Mutations in a minibinder directed at an OmpA-like domain

The target was an OmpA-like domain-containing protein from unclassified Candidatus Rokubacteria, of which the sequence below may represent one domain.

Target: MENVQFESGRAEIQAKCADKIAKLAAWMNENRQVAIALDGHVDDTKANDNDPTLGGRRVSAVRGALIAAGIAPGRISAGTFGAREPVCRDATDECLALNRRVEVLGARP

Starting minibinder (78 residues): MNIDEKIKIKIEQFKKKLAELEKLPPSDMRKLKFRIVKRDYYSLLNAVDKEPLSEEVEKELEDFKKELDKKVEEVMNE

Predicted starting complex, target first:
């Protein structure tokens, strides 16, 4: 499943990610036995993204959008790694932007 | 109860959860549950990052982090 990316210091779901959320919700609706984990991440190399609440707020935004699309809350486990699990460690802005994300992992019972 | 004692209890709760998950046969649900335990443990690590914990408790936190990281990596590659 594709990650949901965020602007530095922001927890709002970007308009360009709305299609990803809709597709995820549609897939979960077609597969009603599936449960998912939403894992939040921040980029602590940027002062405005180094906020201990930010990863949690990002997963809450994605979880809230899925619930608004009709997904039962009990199918979603949401939490944050903070900055402890970067996917990219290069110093470029493009690389660090990949760390500002919510990851999705799903499984069937 | 002081912060050291609270954290020790939480570490034991995570150890018990890990032991229960290890009993599950390989599956995508098992992988999901291990990833959730790792994520929740990392949330604990972030929450206590600035707390004045004893050296003993800090070592317990790090020792279990290493054990958990290794086990989750193994499970994800099954």
């Amino acid at each position: 499943m594709e990650n949901v990316q965020f602007e530095s210091g922001r927890a709002e779901i970007q308009a360009k990610c709305a299609d990803k959320i809709a597709k995820l919700a549609a897939w979960m609706n077609e597969n009603r036995q599936v449960a998912i984990a939403l894992d939040g991440h921040v980029d602590d190399t940027k002062a405005n993204d180094n906020d201990p609440t930010l990863g949690g707020r990002r997963v809450s935004a994605v979880r809230g959008a899925l619930i608004a699309a009709g997904i039962a809350p009990g199918r979603i486990s949401a939490g944050t790694f903070g900055a402890r699990e970067p996917v990219c460690r290069d110093a470029t802005d493009e690389c660090l932007a990949l760390n500002r994300r919510v990851e999705v992992l799903g499984a069937r019972p | 109860m002081n912060i050291d004692e609270k954290i020790k209890i939480k570490i034991e709760q995570f150890k018990k959860k890990l032991a229960e998950l290890e009993k599950l046969p390989p599956s995508d649900m098992r992988k999901l549950k291990f990833r959730i335990v790792k994520r929740d443990y990392y949330s604990l690590l972030n929450a206590v990052d600035k707390e004045p914990l004893s050296e003993e408790v800090e070592k317990e936190l790090e020792d279990f982090k290493k054990e958990l990281d290794k086990k989750v990596e193994e499970v994800m590659n099954e």

The site comprised strands bearing target Ala35 to Asp39, Ser77 to Thr80 and Glu103 to Ala107, plus adjoining loops that included Phe81, Arg84 and Glu85. The binder met it with its second helix. All structures and outcomes here were computed, and none came from an assay. Each trial was built on and compared with the working design, the best so far.

Trial 1. L32I and N46D altered binder Leu32, which lay against target Ala35, Ala37, Leu105 and Ala107, and Asn46, which hydrogen-bonded to target Arg84 and the Phe81 backbone. The predicted loss was large, with no reliable binding geometry. Isoleucine may have fitted the nonpolar patch poorly, or aspartate may have lacked a needed hydrogen-bond donor.

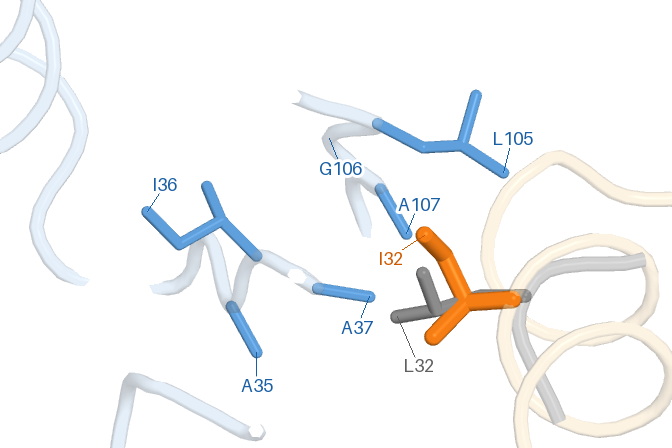
L32I near target Ala35, Ala37, Leu105 and Ala107, with the old side chain gray, the new one orange and target residues blue. In every panel, a dashed line is a polar contact in that particular model; some don't hold up in repeat predictions, and the text doesn't count them.

Trial 2. S43R and D49L replaced binder Ser43, hydrogen-bonded to the backbone of target Thr80, and Asp49, salt-bridged to target Arg84. The modelled interface deteriorated sharply, leaving the binder's placement uncertain. Arginine may have been too bulky beside the strand, and leucine could not pair with a charge.

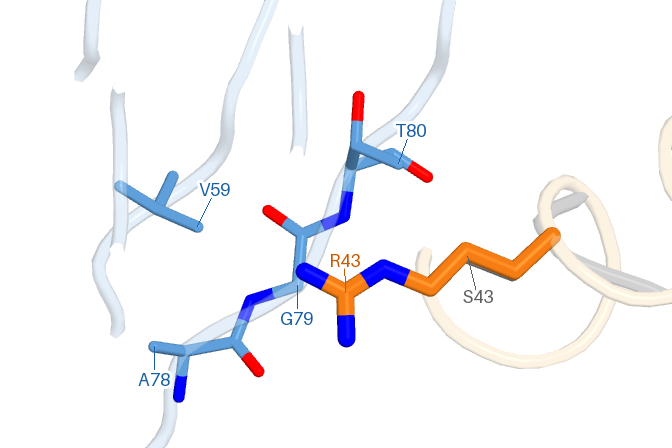
S43R beside target Ala78, Gly79 and Thr80.

Trial 3. D28G and R35P changed binder Asp28, which touched target Ala107, and Arg35, which contacted target Leu105 and formed salt bridges with Asp39 and Glu103. The pair was predicted to destabilize the complex severely, and no dependable arrangement emerged. Glycine and proline both disfavor helices, so the binding helix itself may have suffered.

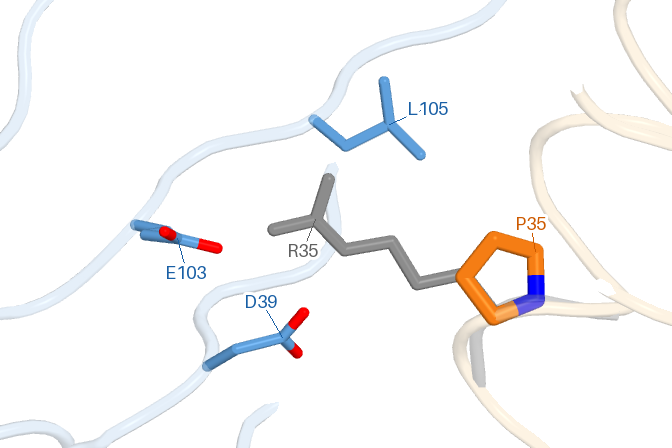
R35P near target Asp39, Glu103 and Leu105.

Trial 4. R35M and K38Y exchanged binder Arg35, the partner of target Asp39 and Glu103, and Lys38, which rested on target Phe81 and paired with Glu85. A large predicted loss followed, without a credible complex. Removing two positive charges that faced acidic residues was a plausible cause.

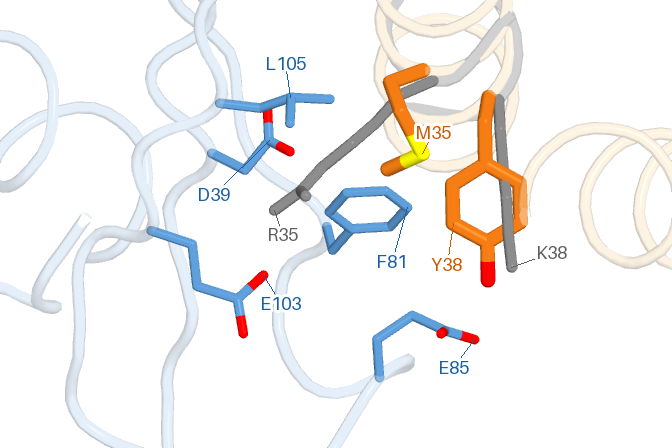
R35M and K38Y with target Asp39, Phe81, Glu85, Glu103 and Leu105.

Trial 5. K38H and S43L substituted the binder lysine facing target Phe81 and Glu85 and the serine bonded to target Thr80. The modelled interface deteriorated greatly and could not be defined. Histidine, shorter and mostly neutral, probably replaced lysine poorly, while leucine added bulk and removed a hydroxyl.

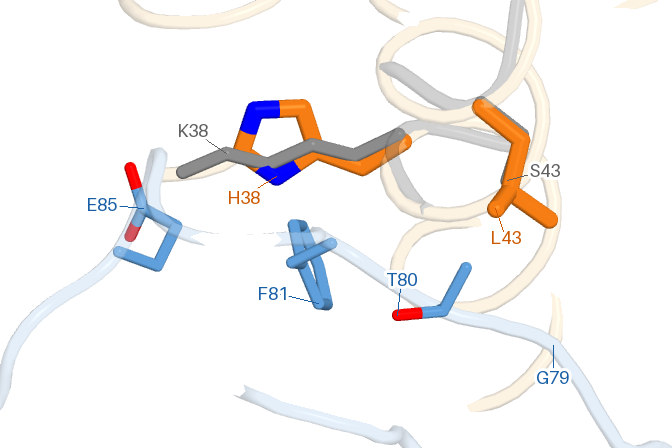
S43L and K38H near target Thr80, Phe81 and Glu85.

Trial 6. L32Y and R39Q changed binder Leu32, on the nonpolar patch, and Arg39, which lay along target Ala78 to Phe81, hydrogen-bonded to Ser77 and formed a salt bridge with target Asp39. The result was a large predicted loss, with the binder's position unresolved. Glutamine lacked arginine's reach and charge, although tyrosine's hydroxyl may also have suited the patch poorly.

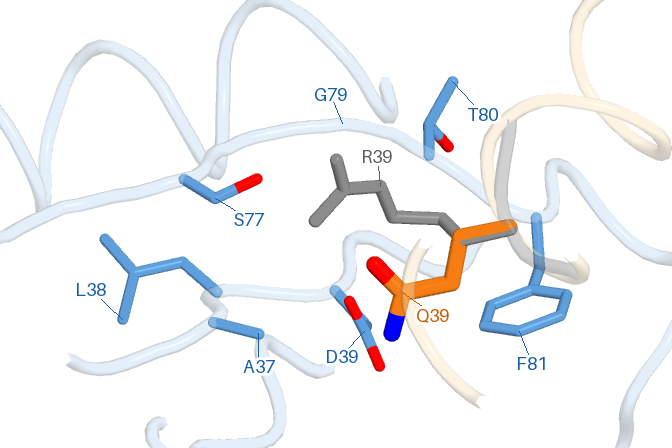
R39Q near target Asp39, Ser77, Gly79 and Phe81.

Trial 7. R39Q and K65E combined replacement of the binder arginine at target Asp39 with a charge reversal at binder Lys65, which had no persistent target contact from the third helix. These were predicted to destabilize the complex greatly, giving no trustworthy geometry. Because Lys65 lay outside the interface, losing Arg39 was the likelier cause.

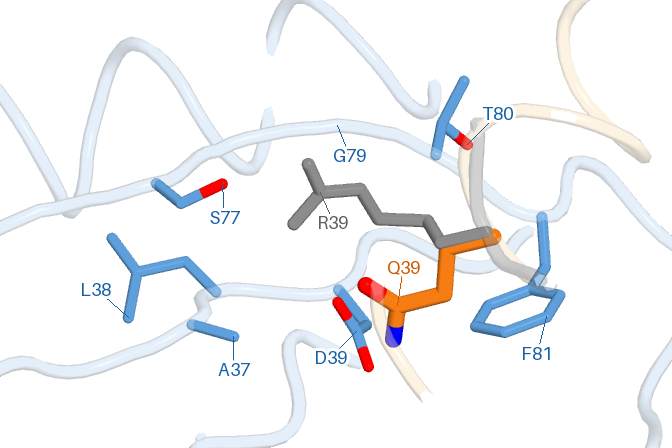
R39Q among target Leu38, Asp39, Ser77 and Thr80.

Trial 8. R35T and N46E replaced binder Arg35, paired with target Asp39 and Glu103, and Asn46, bonded to target Phe81 and Arg84. The modelled interface deteriorated severely, with no convincing placement. Threonine could not keep the salt bridges, and glutamate could not donate a hydrogen bond to the backbone; either might have mattered.

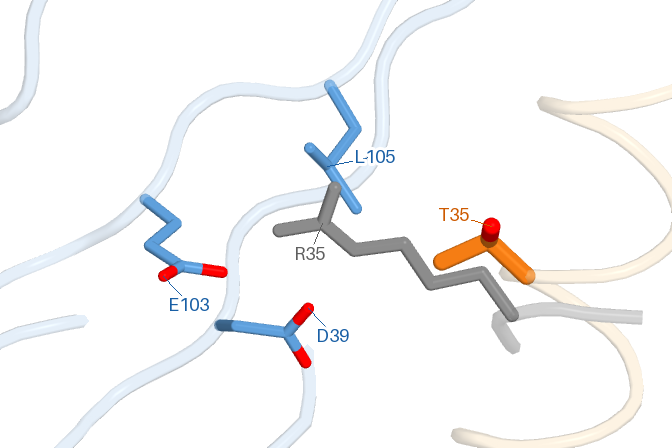
R35T facing target Asp39, Glu103 and Leu105.

Trial 9. K38R and Y42F altered binder Lys38, at target Phe81 and Glu85, and Tyr42, which rested on target Phe81, Arg84 and Glu85. Together they gave a predicted gain and entered the working design. Arg38 kept the Glu85 salt bridge but left Phe81, while Phe42 retained the tyrosine's contacts. Elsewhere, binder Met29 reached target Arg108, Arg39 bonded to the target Leu38 backbone, and Leu32 lost target Ala35 and Ala37. Arginine's broader charged group may have suited Glu85, but neither mutation was tested alone.

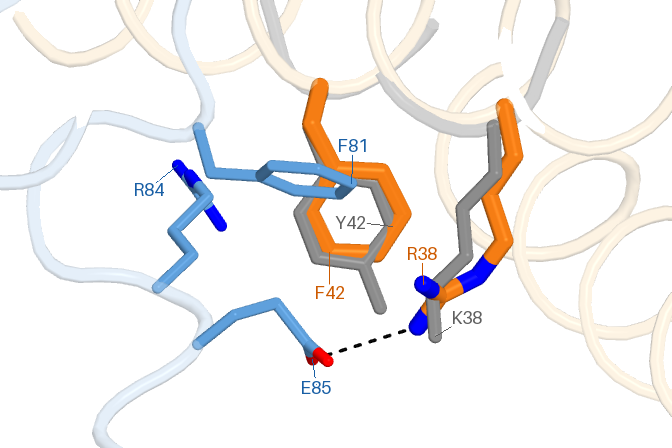
Y42F and K38R beside target Phe81, Arg84 and Glu85.

Trial 10. V37L and F42Y changed binder Val37, which had no lasting target contact, and Phe42, seated on target Phe81, Arg84 and Glu85. There was a predicted loss. Tyr42 kept the same partners and Leu37 gained none, while binder Arg39 lost contact with target Thr80. These small differences did not clearly explain the result.

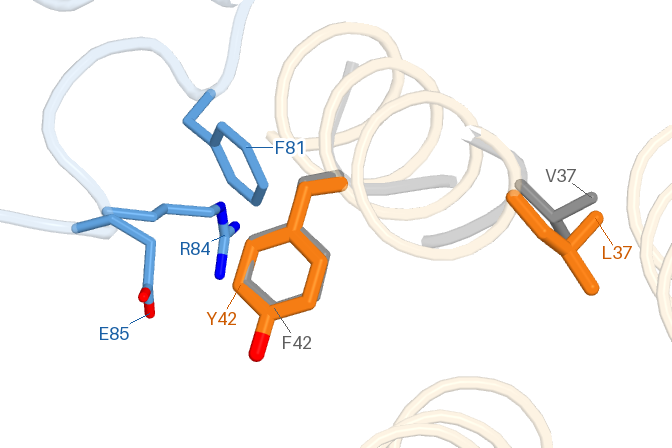
F42Y and V37L with target Phe81, Arg84 and Glu85.

Trial 11. R39Q and L45F replaced binder Arg39, engaged with target Leu38, Asp39 and Ser77 to Phe81, and Leu45, which leaned on target Arg84. The predicted loss was large, and no reliable complex formed. Removal of Arg39 could again have accounted for it, leaving the effect of Phe45 unknown.

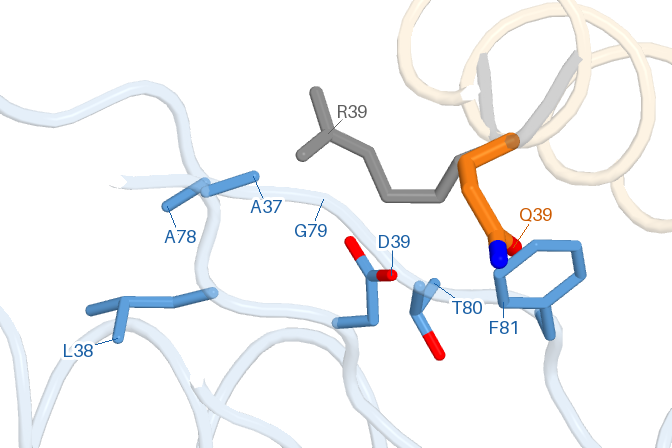
R39Q near target Leu38, Asp39, Gly79 and Phe81.

Trial 12. D28E and L32F changed binder Asp28, which only grazed target Ala107, and Leu32, by then touching target Leu105 and Ala107. The modelled interface improved greatly, and both were carried forward. Phe32 spread across target Ala35, Ile36, Ala37, Leu105, Gly106 and Ala107, whereas Glu28 made no stable contact. The ring probably contributed most, by covering a surface of mainly small, nonpolar residues, though it was not tested alone. Binder Ser43 added a main-chain hydrogen bond with target Thr80, Asn46 traded its bonds to target Phe81 and Arg84 for the Pro52 backbone, and Arg39 lost its bond to the target Ser77 backbone.

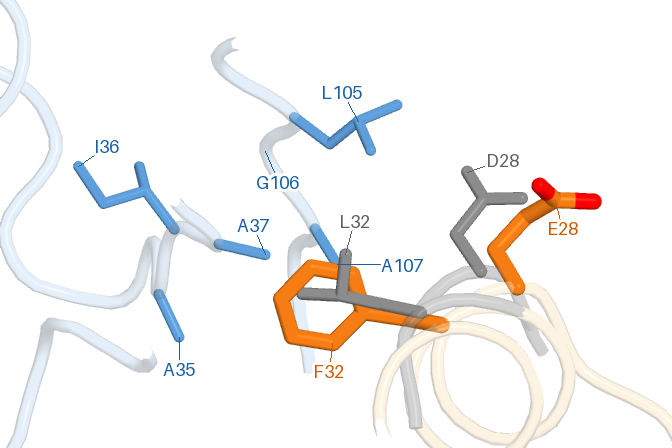
L32F and D28E with target Ala35 to Ala37 and Leu105 to Ala107.

Trial 13. F32H and R39Q exchanged the binder ring covering the nonpolar patch and the arginine paired with target Asp39. They were predicted to destabilize the complex severely, with no dependable geometry. A smaller, polar ring probably covered the patch poorly, but losing Arg39 might have sufficed.

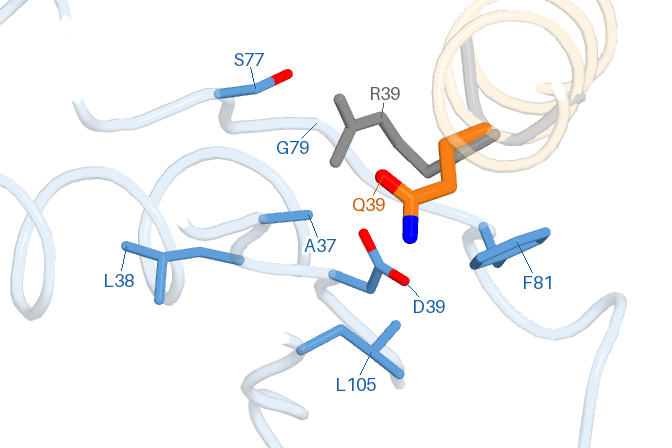
R39Q near target Ala37, Asp39, Ser77 and Phe81.

Trial 14. R35M and S43Y altered binder Arg35, now only brushing target Leu105, and Ser43, hydrogen-bonded to the target Thr80 backbone. A large predicted loss resulted, and the placement became uncertain. Like arginine and leucine earlier, tyrosine was probably too large where the helix closely approached the strand, although a role for position 35 was not excluded.

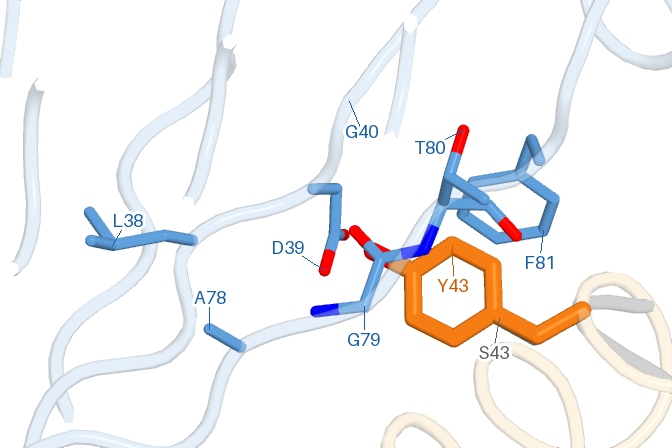
S43Y beside target Ala78, Gly79, Thr80 and Phe81.

Trial 15. R38Q and R39D replaced the binder arginines paired with target Glu85 and Asp39, respectively. The modelled interface deteriorated drastically, leaving no credible arrangement. Neither new residue could form those salt bridges, and the introduced aspartate probably repelled target Asp39.

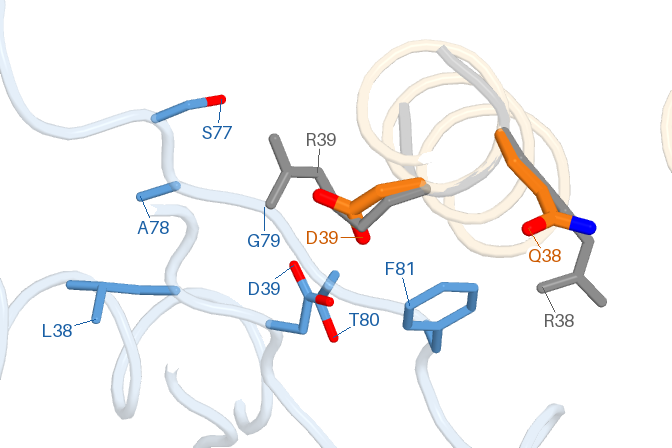
R39D and R38Q with target Asp39, Ser77, Thr80 and Phe81.

Trial 16. F42L and L45R changed binder Phe42, on target Phe81, Arg84 and Glu85, and Leu45, against target Arg84. The predicted loss was large, with the complex poorly defined. Leucine offered less flat surface than an aromatic ring, and the new arginine may have repelled Arg84.

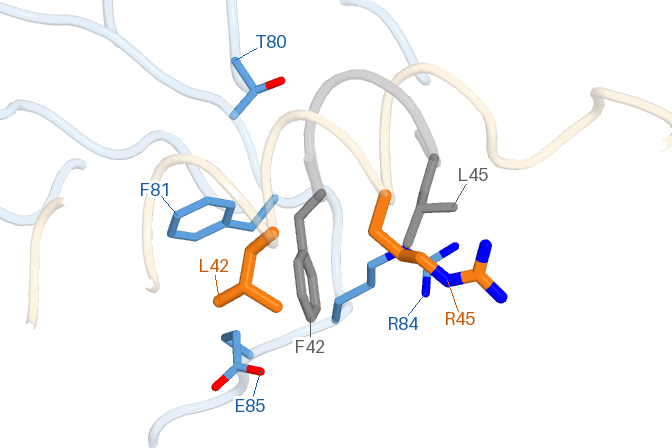
F42L and L45R near target Phe81, Arg84 and Glu85.

Trial 17. F32W and R35K substituted binder Phe32, spanning the nonpolar patch, and Arg35, marginally touching target Leu105. The pair was predicted to destabilize the complex. Trp32 kept the patch contacts except Leu105, and Lys35 had no regular partner. Binder Met29 lost target Ala107 and Arg108, and binder Ile36 lost target Ala37, suggesting that the larger ring displaced its neighbors.

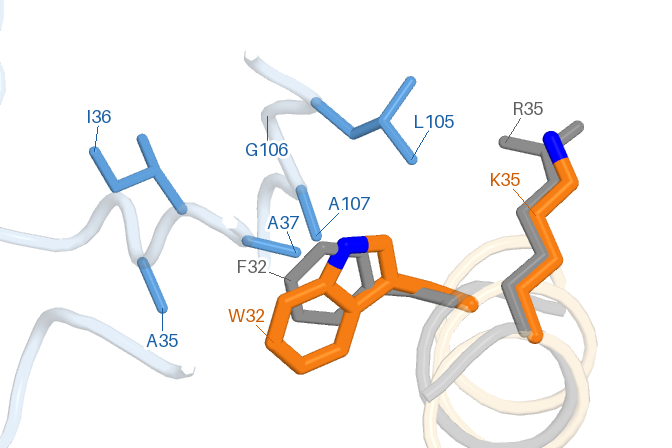
F32W and R35K with target Ala35 to Ala37 and Leu105 to Ala107.

Trial 18. I7V and F42Y altered binder Ile7, in the first helix and without sustained target contact, and Phe42, on target Phe81, Arg84 and Glu85. Predicted binding was essentially unchanged, and the working design was retained. Tyr42 contacted Phe81 and Arg84 but not Glu85, while Val7 stayed off the interface. The hydroxyl thus seemed tolerable, hinting that V37L contributed to the predicted loss in trial 10 and K38R to the predicted gain in trial 9.

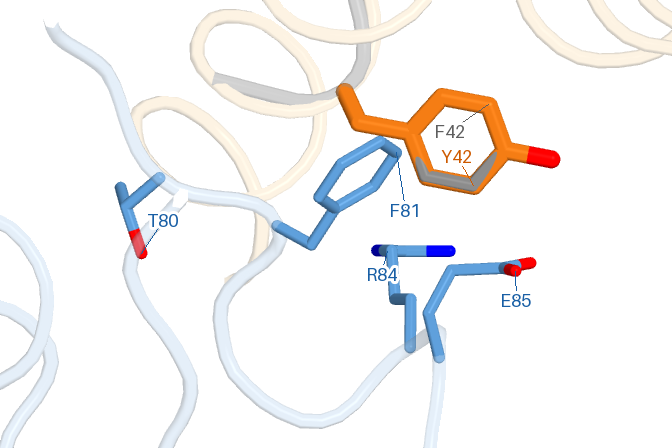
F42Y near target Thr80, Phe81, Arg84 and Glu85.

The best design came from trial 12 and carried D28E, L32F, K38R and Y42F. It showed a large predicted gain over the start, with a confidently modelled interface.

Final minibinder: MNIDEKIKIKIEQFKKKLAELEKLPPSEMRKFKFRIVRRDYFSLLNAVDKEPLSEEVEKELEDFKKELDKKVEEVMNE

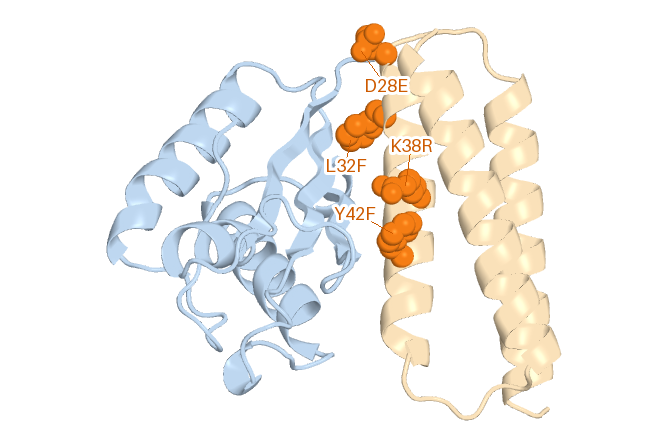
The final complex, with the target pale blue, the binder pale orange and side chains differing from the start as orange spheres.

The predictions favored a helix with nonpolar contacts at one end and complementary charges farther along. Phenylalanine at binder position 32 best covered the target patch around Ala37 and Leu105, flanked by binder Met29 and Ile36. Binder Arg39 appeared central, pairing with target Asp39 and lying along the neighboring strand; every variant lacking it had a large predicted loss. Position 38 favored a positive side chain, probably arginine, for target Glu85, position 42 an aromatic ring for target Phe81 and Arg84, and position 43 a small serine against target Thr80. Binder Leu45 and Asp49 supplied nonpolar and acidic partners for target Arg84, while Asn46 bonded to the target backbone.

With the caveat that all mutations were tested in pairs, the predictions argued against bulk at binder position 43, loss of positive charge at 38 or 39, polar or oversized rings at 32, positive charge at 45, acids at 46 and helix-breaking residues. They also favored keeping Arg35, although its final contacts did not explain why.